The starting design was a 122-residue nanobody, set against Immunity protein 53 from Micromonosporaceae so that all three CDRs reached one helix of the target. What follows describes predicted structures and predicted changes in binding; nothing was measured.

Target sequence: MGWDECLTELLVQLGDHDLVAMVKMDGERERGRWTVLVSGKPLDGEFVRWDGDDLDAGLSLVLTKLQERVPGLLD

Starting nanobody, numbered sequentially along the chain: QVQLVESGGGLVQPGGSLRLSCAASGFIVILNTMGWYRQAPGKQRELVARFRPASGISYADSVKGRFTISGDNAKNTVYLQMNSLKPEDTAVYYCNAEIPDEDNPDEIYNYWGQGTQVTVSS

Computed backbone of the complex, before any changes:
């Protein structure tokens, strides 16, 4: 992960680690309009999911959980 | 326990350069919102540069093109490269981390370093 990367580059890096990642904006909701959902083979059938209104905070939480489960994610 | 330690401040002539460092422990810098703030005597603390995981990097208008935030993930350290320094850049510079609460994601904890003095004078 790099310091000059945008969200698109972050998603590509997750894909490079065999993760399946989705970031969704649900404009029909009043609250919790962002969803971050990550799955894939390194997670062995489990999901990491966050819903909320601050995408930067949500990504912080999701990425923290992912780096605990996916060695080398931050390399 | 979260800790932020700034270094690299000093006295420099106008037009000079400095690189500030913020060594972090207790969390991973690239995974969280990180910022550099400054406070001149008699003034309120102001944002200088910020990194956010989804939104990326932003700068105060007064420093755009002159200052660059970056980091070294292996050292868990955030930098502020300051070029073309002006007397109005004189301030104490602070490193900040915004870390969401694990149980209440709407609650954000702010952590601050002790600050490092930057003085630009002829």
């Amino acid at each position: 992960m790099g310091w000059d990367e945008c969200l698109t580059e972050l998603l590509v890096q997750l894909g490079d680690h065999d993760l399946v990642a989705m970031v969704k904006m649900d404009g029909e909701r009043e609250r919790g309009r962002w969803t971050v959902l990550v799955s894939g083979k390194p997670l062995d059938g489990e999901f990491v999911r966050w819903d909320g209104d601050d995408l930067d905070a949500g990504l912080s939480l999701v990425l923290t959980k992912l780096q605990e489960r996916v060695p080398g994610l931050l390399d | 326990q979260v800790q932020l330690v700034e270094s690299g401040g000093g006295l420099v002539q106008p037009g000079g350069s400095l690189r500030l460092s913020c060594a972090a422990s207790g969390f991973i810098v690239i995974l969280n919102t990180m910022g550099w703030y400054r406070q001149a005597p008699g003034k309120q603390r102001e944002l200088v540069a910020r990194f956010r995981p989804a939104s990326g990097i932003s700068y105060a208008d007064s420093v755009k093109g002159r200052f660059t935030i970056s980091g070294d993930n292996a050292k868990n350290t955030v930098y502020l490269q300051m070029n073309s320094l002006k007397p109005e850049d004189t301030a104490v510079y602070y490193c900040n981390a915004e870390i969401p609460d694990e149980d209440n994601p709407d609650e954000i904890y702010n952590y601050w370093g002790q600050g490092t003095q930057v003085t630009v004078s002829s």

CDR2 gathered around the target's Asp56, with a salt bridge from Arg52 and hydrogen bonds from Ala54 and Ser55. In CDR1, Leu31 hydrogen-bonded through its backbone to the target's Ser60 and lay against Met1, Leu63, Gln67 and Leu74. Pro100 of CDR3 rested on the target's Ala57, Ser60 and Leu61, while the binder's Val29, Ile30, Phe51 and Val78 surrounded the target's Trp3.

The first variant, V29I+R52D+A54R, was far less likely to bind, by the model, and could not be placed reliably. It put an acid where Arg52 had paired with the target's Asp56 and a bulky arginine beside it, so repulsion and crowding are both plausible.

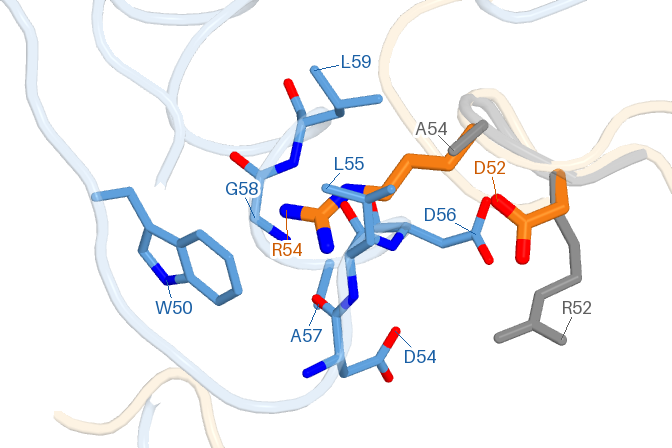
A54R and R52D laid onto the earlier pose near the target's Leu55 and Asp56, with old side chains gray, new ones orange and target residues blue. Dashes in these pictures mark polar contacts in a single prediction; a bond that most other predictions lack is treated as absent in the text.

P53F+P100L was predicted to be severely damaging. The prolines had lain against the target's Asp56 and its Ala57, Ser60 and Leu61, respectively. Larger, less constrained residues may have disturbed either loop, and no clear binding mode survived.

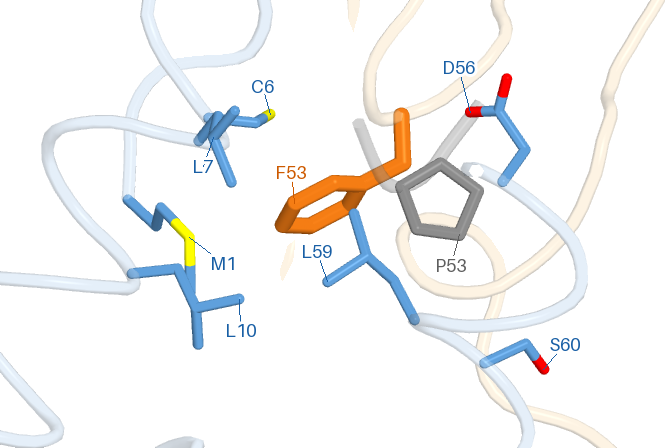
P53F near the target's Leu10, Asp56, Leu59 and Ser60.

With I28T+I30L+P105M, the predicted chance of binding also fell sharply, leaving the placement uncertain. Ile28 had covered the target's Gln67 and Leu74, and Ile30 its Met1 and Trp3, whereas Pro105 was peripheral. Altered CDR1 packing is a possible cause.

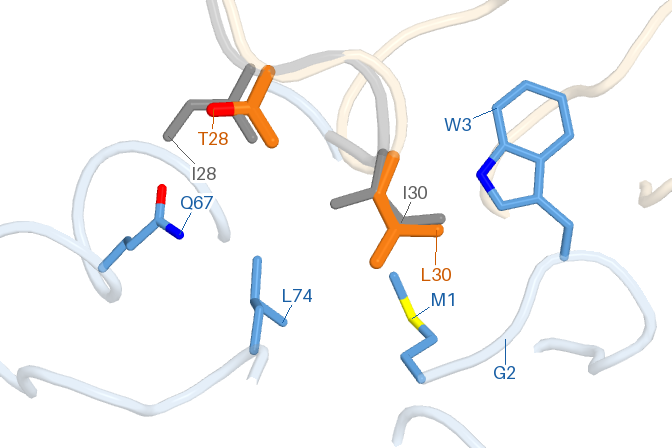
I30L and I28T near the target's Met1, Trp3, Gln67 and Leu74.

R52K+I57A proved very damaging in the prediction and gave no dependable complex. Lysine kept the charge that had faced the target's Asp56, and Ile57 had only grazed Trp3 and Asp4, so the contacts offered little explanation.

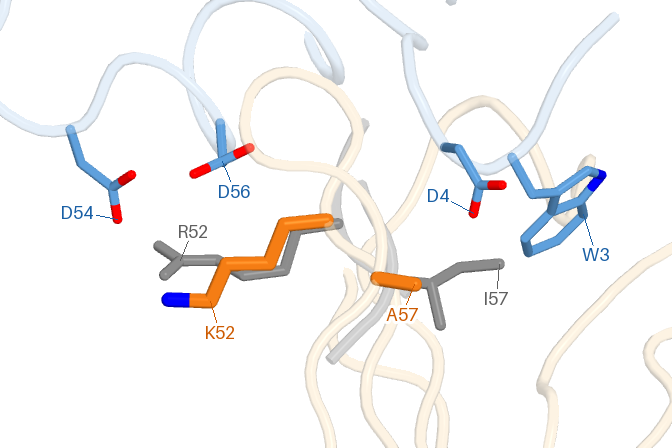
R52K and I57A near the target's Trp3, Asp4 and Asp56.

F51R+P53I was predicted to be advantageous and became the parent sequence. Arg51 still lay against the target's Trp3 and added a hydrogen bond to its backbone. Ile53 reached Leu59, Ser60 and Leu63 on the helix and, having the backbone NH that proline lacks, could hydrogen-bond to Asp56. The binder's Asn32 also bonded to the target's Ser60. Either mutation, or both, could explain the gain.

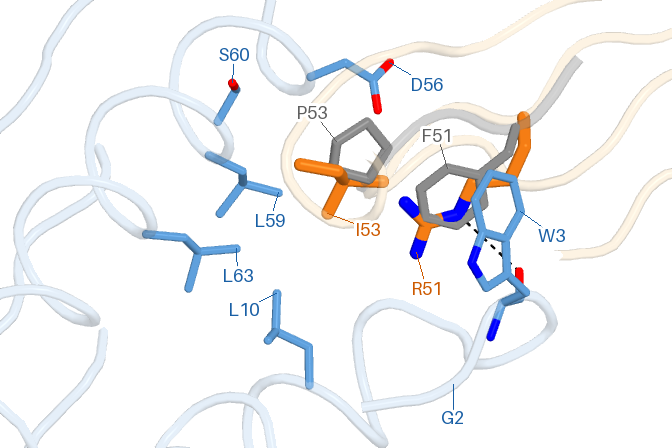
P53I and F51R with the target's Trp3, Asp56, Leu59 and Leu63.

I28L+R51G made binding much less likely, by the model, with no trustworthy arrangement. Glycine removed the side chain that had engaged the target's Trp3, probably a greater loss than reshaping Ile28 beside Gln67 and Leu74.

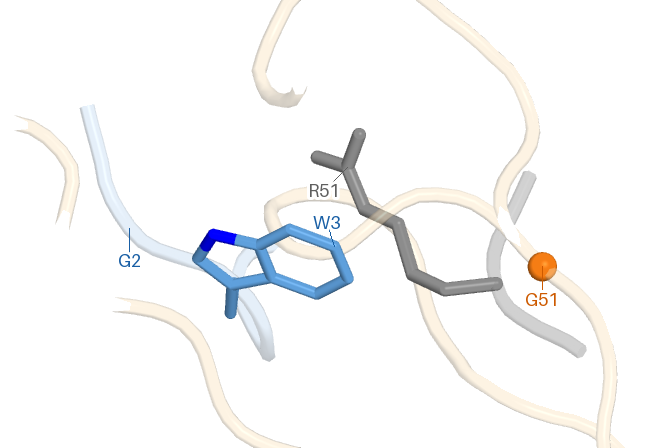
R51G laid onto the earlier pose beside the target's Gly2 and Trp3.

T33V+I53V was predicted to be tolerated, with no real change, and the parent sequence stayed. Val53 kept the backbone bond to the target's Asp56 and the contact with Leu59 but fell short of Ser60 and Leu63. Val33 pressed more closely on Asp56, perhaps compensating.

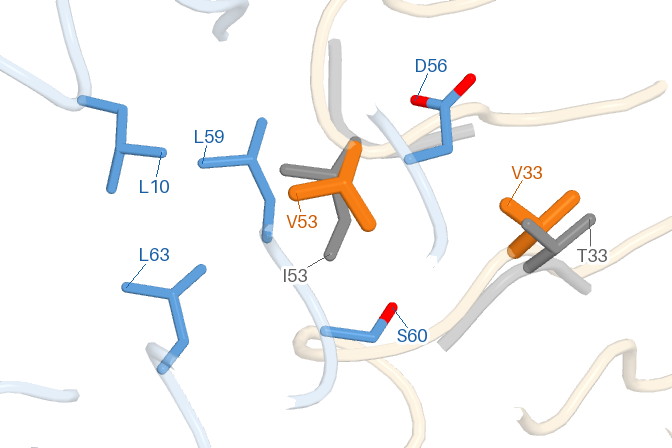
I53V and T33V with the target's Asp56, Leu59, Ser60 and Leu63.

For R51F+I53P+I57A, the prediction was heavy damage and no settled pose. This was simply the starting design with Ala57, and that design had docked. Ile57, which lay against the target's Asp4 in the parent sequence, therefore seems to matter more than its modest contact suggests, perhaps by supporting CDR2.

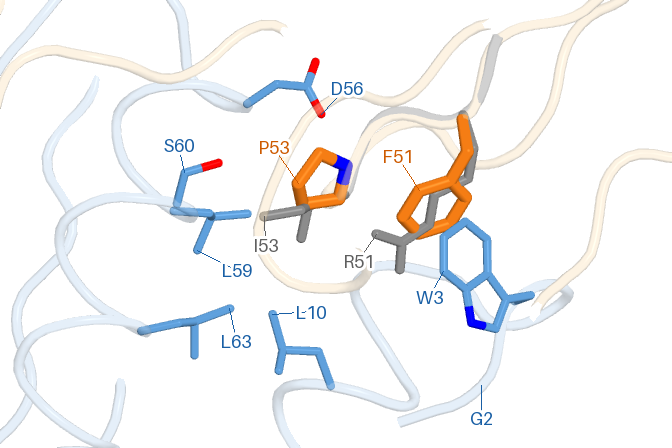
I53P and R51F near the target's Trp3, Asp56 and Leu59.

I30V+R51Q+I53T, too, was far less likely to bind, by the model, and found no convincing position. It shortened both side chains that had met the target's Trp3 and put a hydroxyl near Leu59 and Leu63, plausibly weakening both hydrophobic patches.

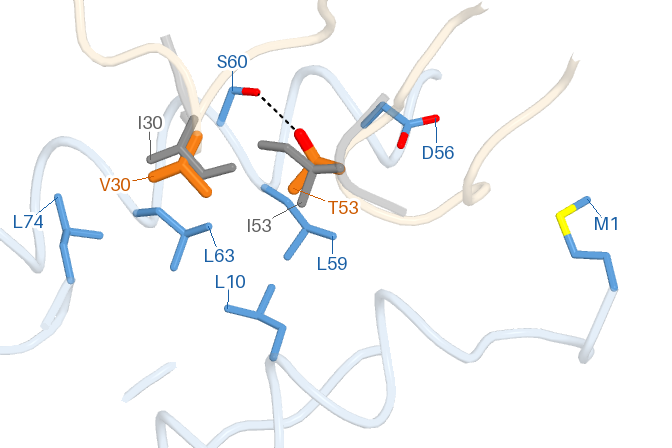
I53T and I30V near the target's Met1, Leu59 and Leu63.

R52G+P105E came out as advantageous in the prediction and was carried forward. Pro105 had only brushed the target's Trp50 and Leu61; Glu105 packed against both and formed a salt bridge with Lys65. Arg52 had already lost its salt bridge to the target's Asp56, and with glycine there, the binder's Arg50 made one instead. Either new charge pair may have helped.

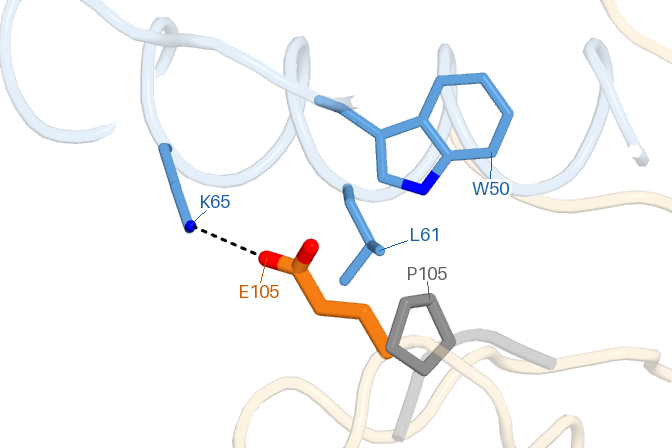
P105E with the target's Trp50, Leu61 and Lys65.

L31M+N32F left the predicted likelihood of binding about the same and was not kept. Met31 held the backbone bond to the target's Ser60 and traded Met1 for Thr64, while Phe32 covered Ser60 more fully than asparagine had. Ile28 and Ile53 lost some packing, which may have cancelled any benefit.

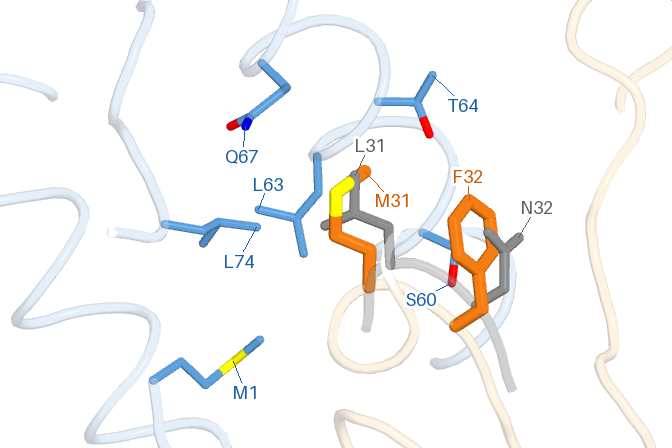
L31M and N32F with the target's Ser60, Leu63, Thr64 and Leu74.

L31M+N32F+D101S was likewise predicted to be tolerated, without improving on the parent sequence. CDR1 behaved as before, and Ser101, like the aspartate, scarcely reached the target's Leu61, suggesting that this charge contributed little.

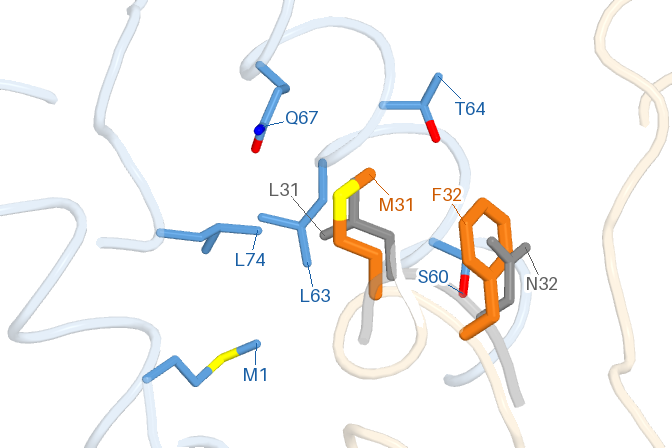
L31M and N32F beside the target's Ser60, Leu63 and Thr64.

By the model, L31F+R51F+I53P was less likely to bind. Phe31 kept the backbone bond to the target's Ser60 and the packing on Leu63 and Leu74. The two reversions, however, gave up the hydrogen bonds to Trp3 and Asp56, and the binder's Met34 and Ile69 drew away from Trp3. Those losses are the likelier cause.

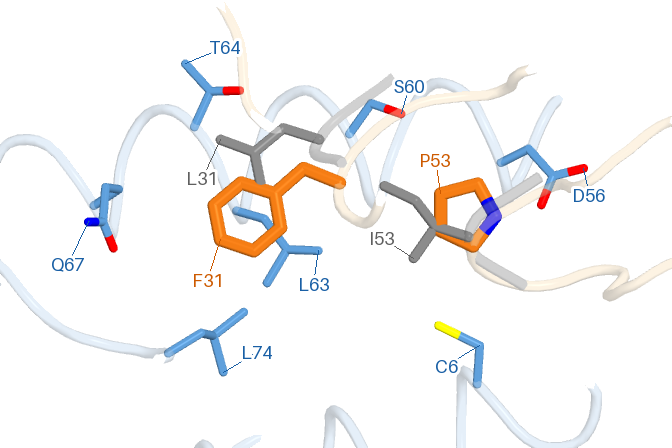
L31F and I53P with the target's Asp56, Ser60, Leu63 and Leu74.

L31E+P100I was predicted to be strongly damaging. Glu31 gained a hydrogen bond to the target's Thr64 but brought a charge against Leu63 and Leu74, where shedding water would be costly. Ile100 also lost proline's contact with Ser60, so either mutation could be responsible.

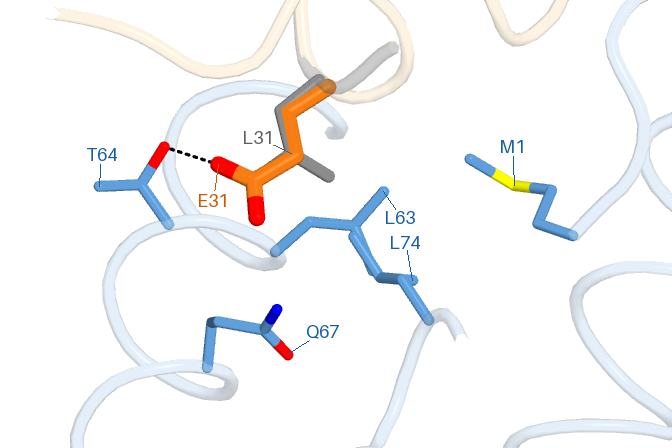
L31E with the target's Leu63, Thr64 and Leu74.

I28R+L31M+N32F was more likely to bind, by the model, and became the parent sequence. Since the last two mutations had been neutral as a pair, Arg28 made the difference in this setting. It replaced packing on the target's Leu74 with a hydrogen bond to that residue's backbone, a good use for a long donor at the interface edge. Ile30 shifted from the target's Met1 and Trp3 to Glu9 and Leu10, and Arg51 reached Cys6, although Arg50 lost its salt bridge.

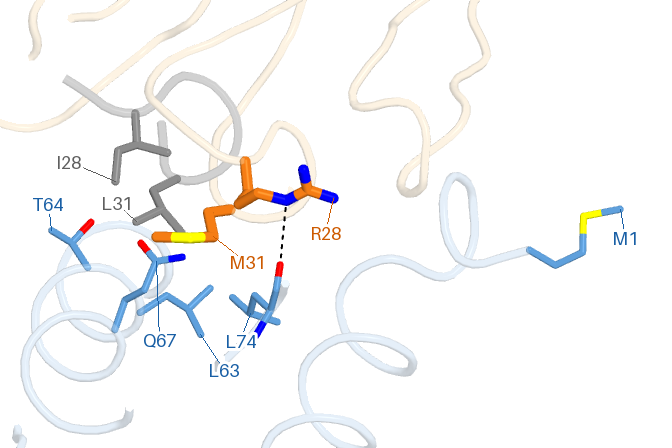
L31M and I28R with the target's Leu63, Thr64, Gln67 and Leu74.

F32Q+R51Q+P100I lowered the predicted chance of binding a great deal. Gln32 only skimmed the target's Ser60, Ile100 lost it, and Gln51 kept Trp3 but not Cys6. Arg28's hydrogen bond went too. The return of Arg50's salt bridge apparently could not offset this widespread loosening.

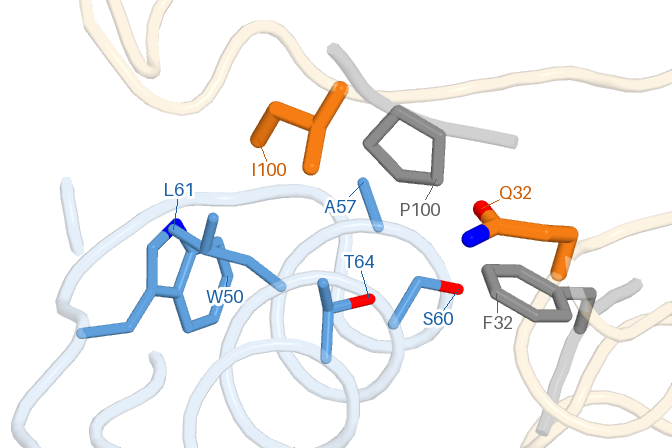
P100I and F32Q with the target's Ala57, Ser60, Leu61 and Thr64.

The model treated I53L+I108T as tolerated but no better, so it was not adopted. Leu53 retained the target's Asp56, Leu59 and Ser60 but lost Cys6 and a backbone bond to Leu7. Position 108 remained marginal. Arg28 gained bonds to the target's Gln67, Leu73 and Asp75, perhaps balancing the losses.

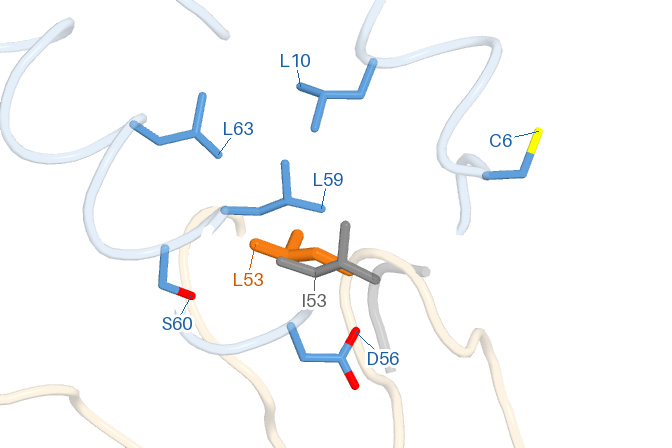
I53L with the target's Cys6, Asp56, Leu59 and Ser60.

R28T+F32Y was predicted to be damaging. Tyr32 stayed on the target's Ser60 and added a hydrogen bond to Thr64, but Thr28 made no lasting contact. Threonine was presumably too short to replace arginine's bond to the Leu74 backbone.

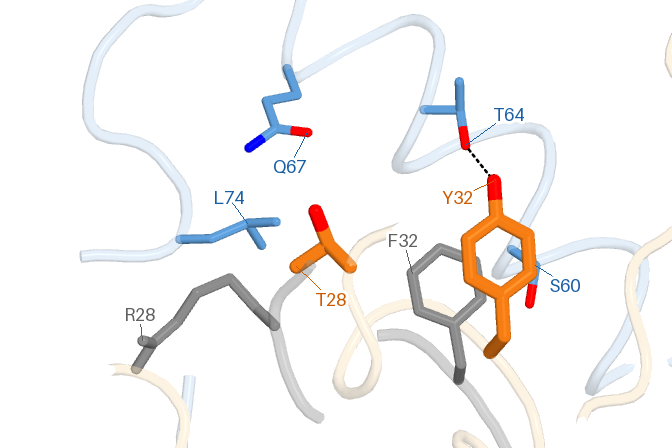
F32Y and R28T near the target's Ser60, Thr64 and Leu74.

R28E+P100A+E102R was much less likely to bind, by the model. Arg102 turned a like-charge approach to the target's Glu68 into a salt bridge. Yet Glu28 bonded to Gln67 instead of the Leu74 backbone, and Ala100 hardly reached the helix. These losses probably outweighed the better charge match.

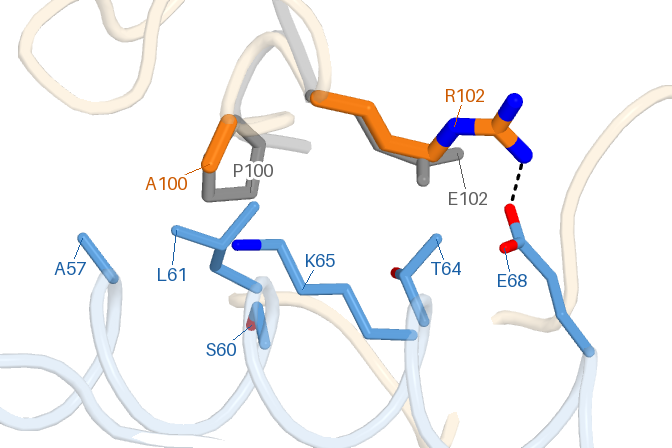
E102R and P100A with the target's Ala57, Leu61, Thr64 and Glu68.

The best design carried I28R+L31M+N32F+F51R+R52G+P53I+P105E. It had a confidently modelled interface and was predicted to be far more likely to bind than the start.

Final sequence: QVQLVESGGGLVQPGGSLRLSCAASGFRVIMFTMGWYRQAPGKQRELVARRGIASGISYADSVKGRFTISGDNAKNTVYLQMNSLKPEDTAVYYCNAEIPDEDNEDEIYNYWGQGTQVTVSS

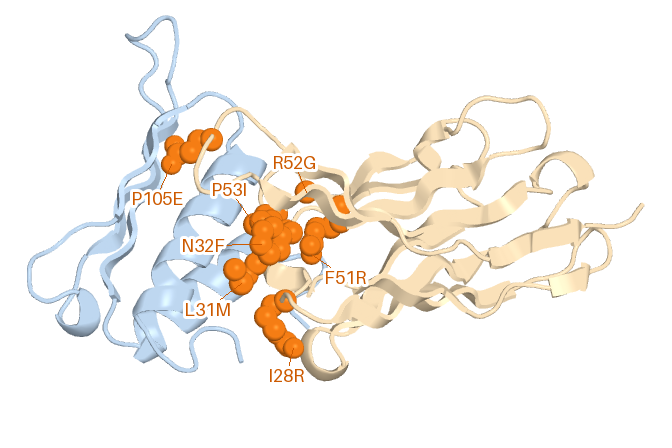
The final complex, with the target pale blue, the binder pale orange and side chains that differ from the start as orange spheres.

The predictions favor a binder that covers the target's helix from Leu55 to Lys65 and holds Trp3 alongside it. In CDR2, they favor an aliphatic residue at 53 against the target's Leu59, hydrogen bonds from positions 53 to 55 to Asp56, arginine at 51 against Trp3, and an intact Ile57. Position 52 can be glycine in this setting. In CDR1, they favor leucine or methionine at 31 over the target's Leu63 and Leu74, and arginine at 28 reaching the Leu74 backbone. In CDR3, they favor Pro100 against the helix and glutamate at 105 facing the target's Lys65.

The changes to avoid, though mostly seen in combination, are replacing Pro100, trimming Arg51 or Ile57, putting threonine or glutamate at 28, and placing a charge at 31 or a polar residue at 53. An added salt bridge or hydrogen bond did not rescue predicted binding when these central contacts were given up.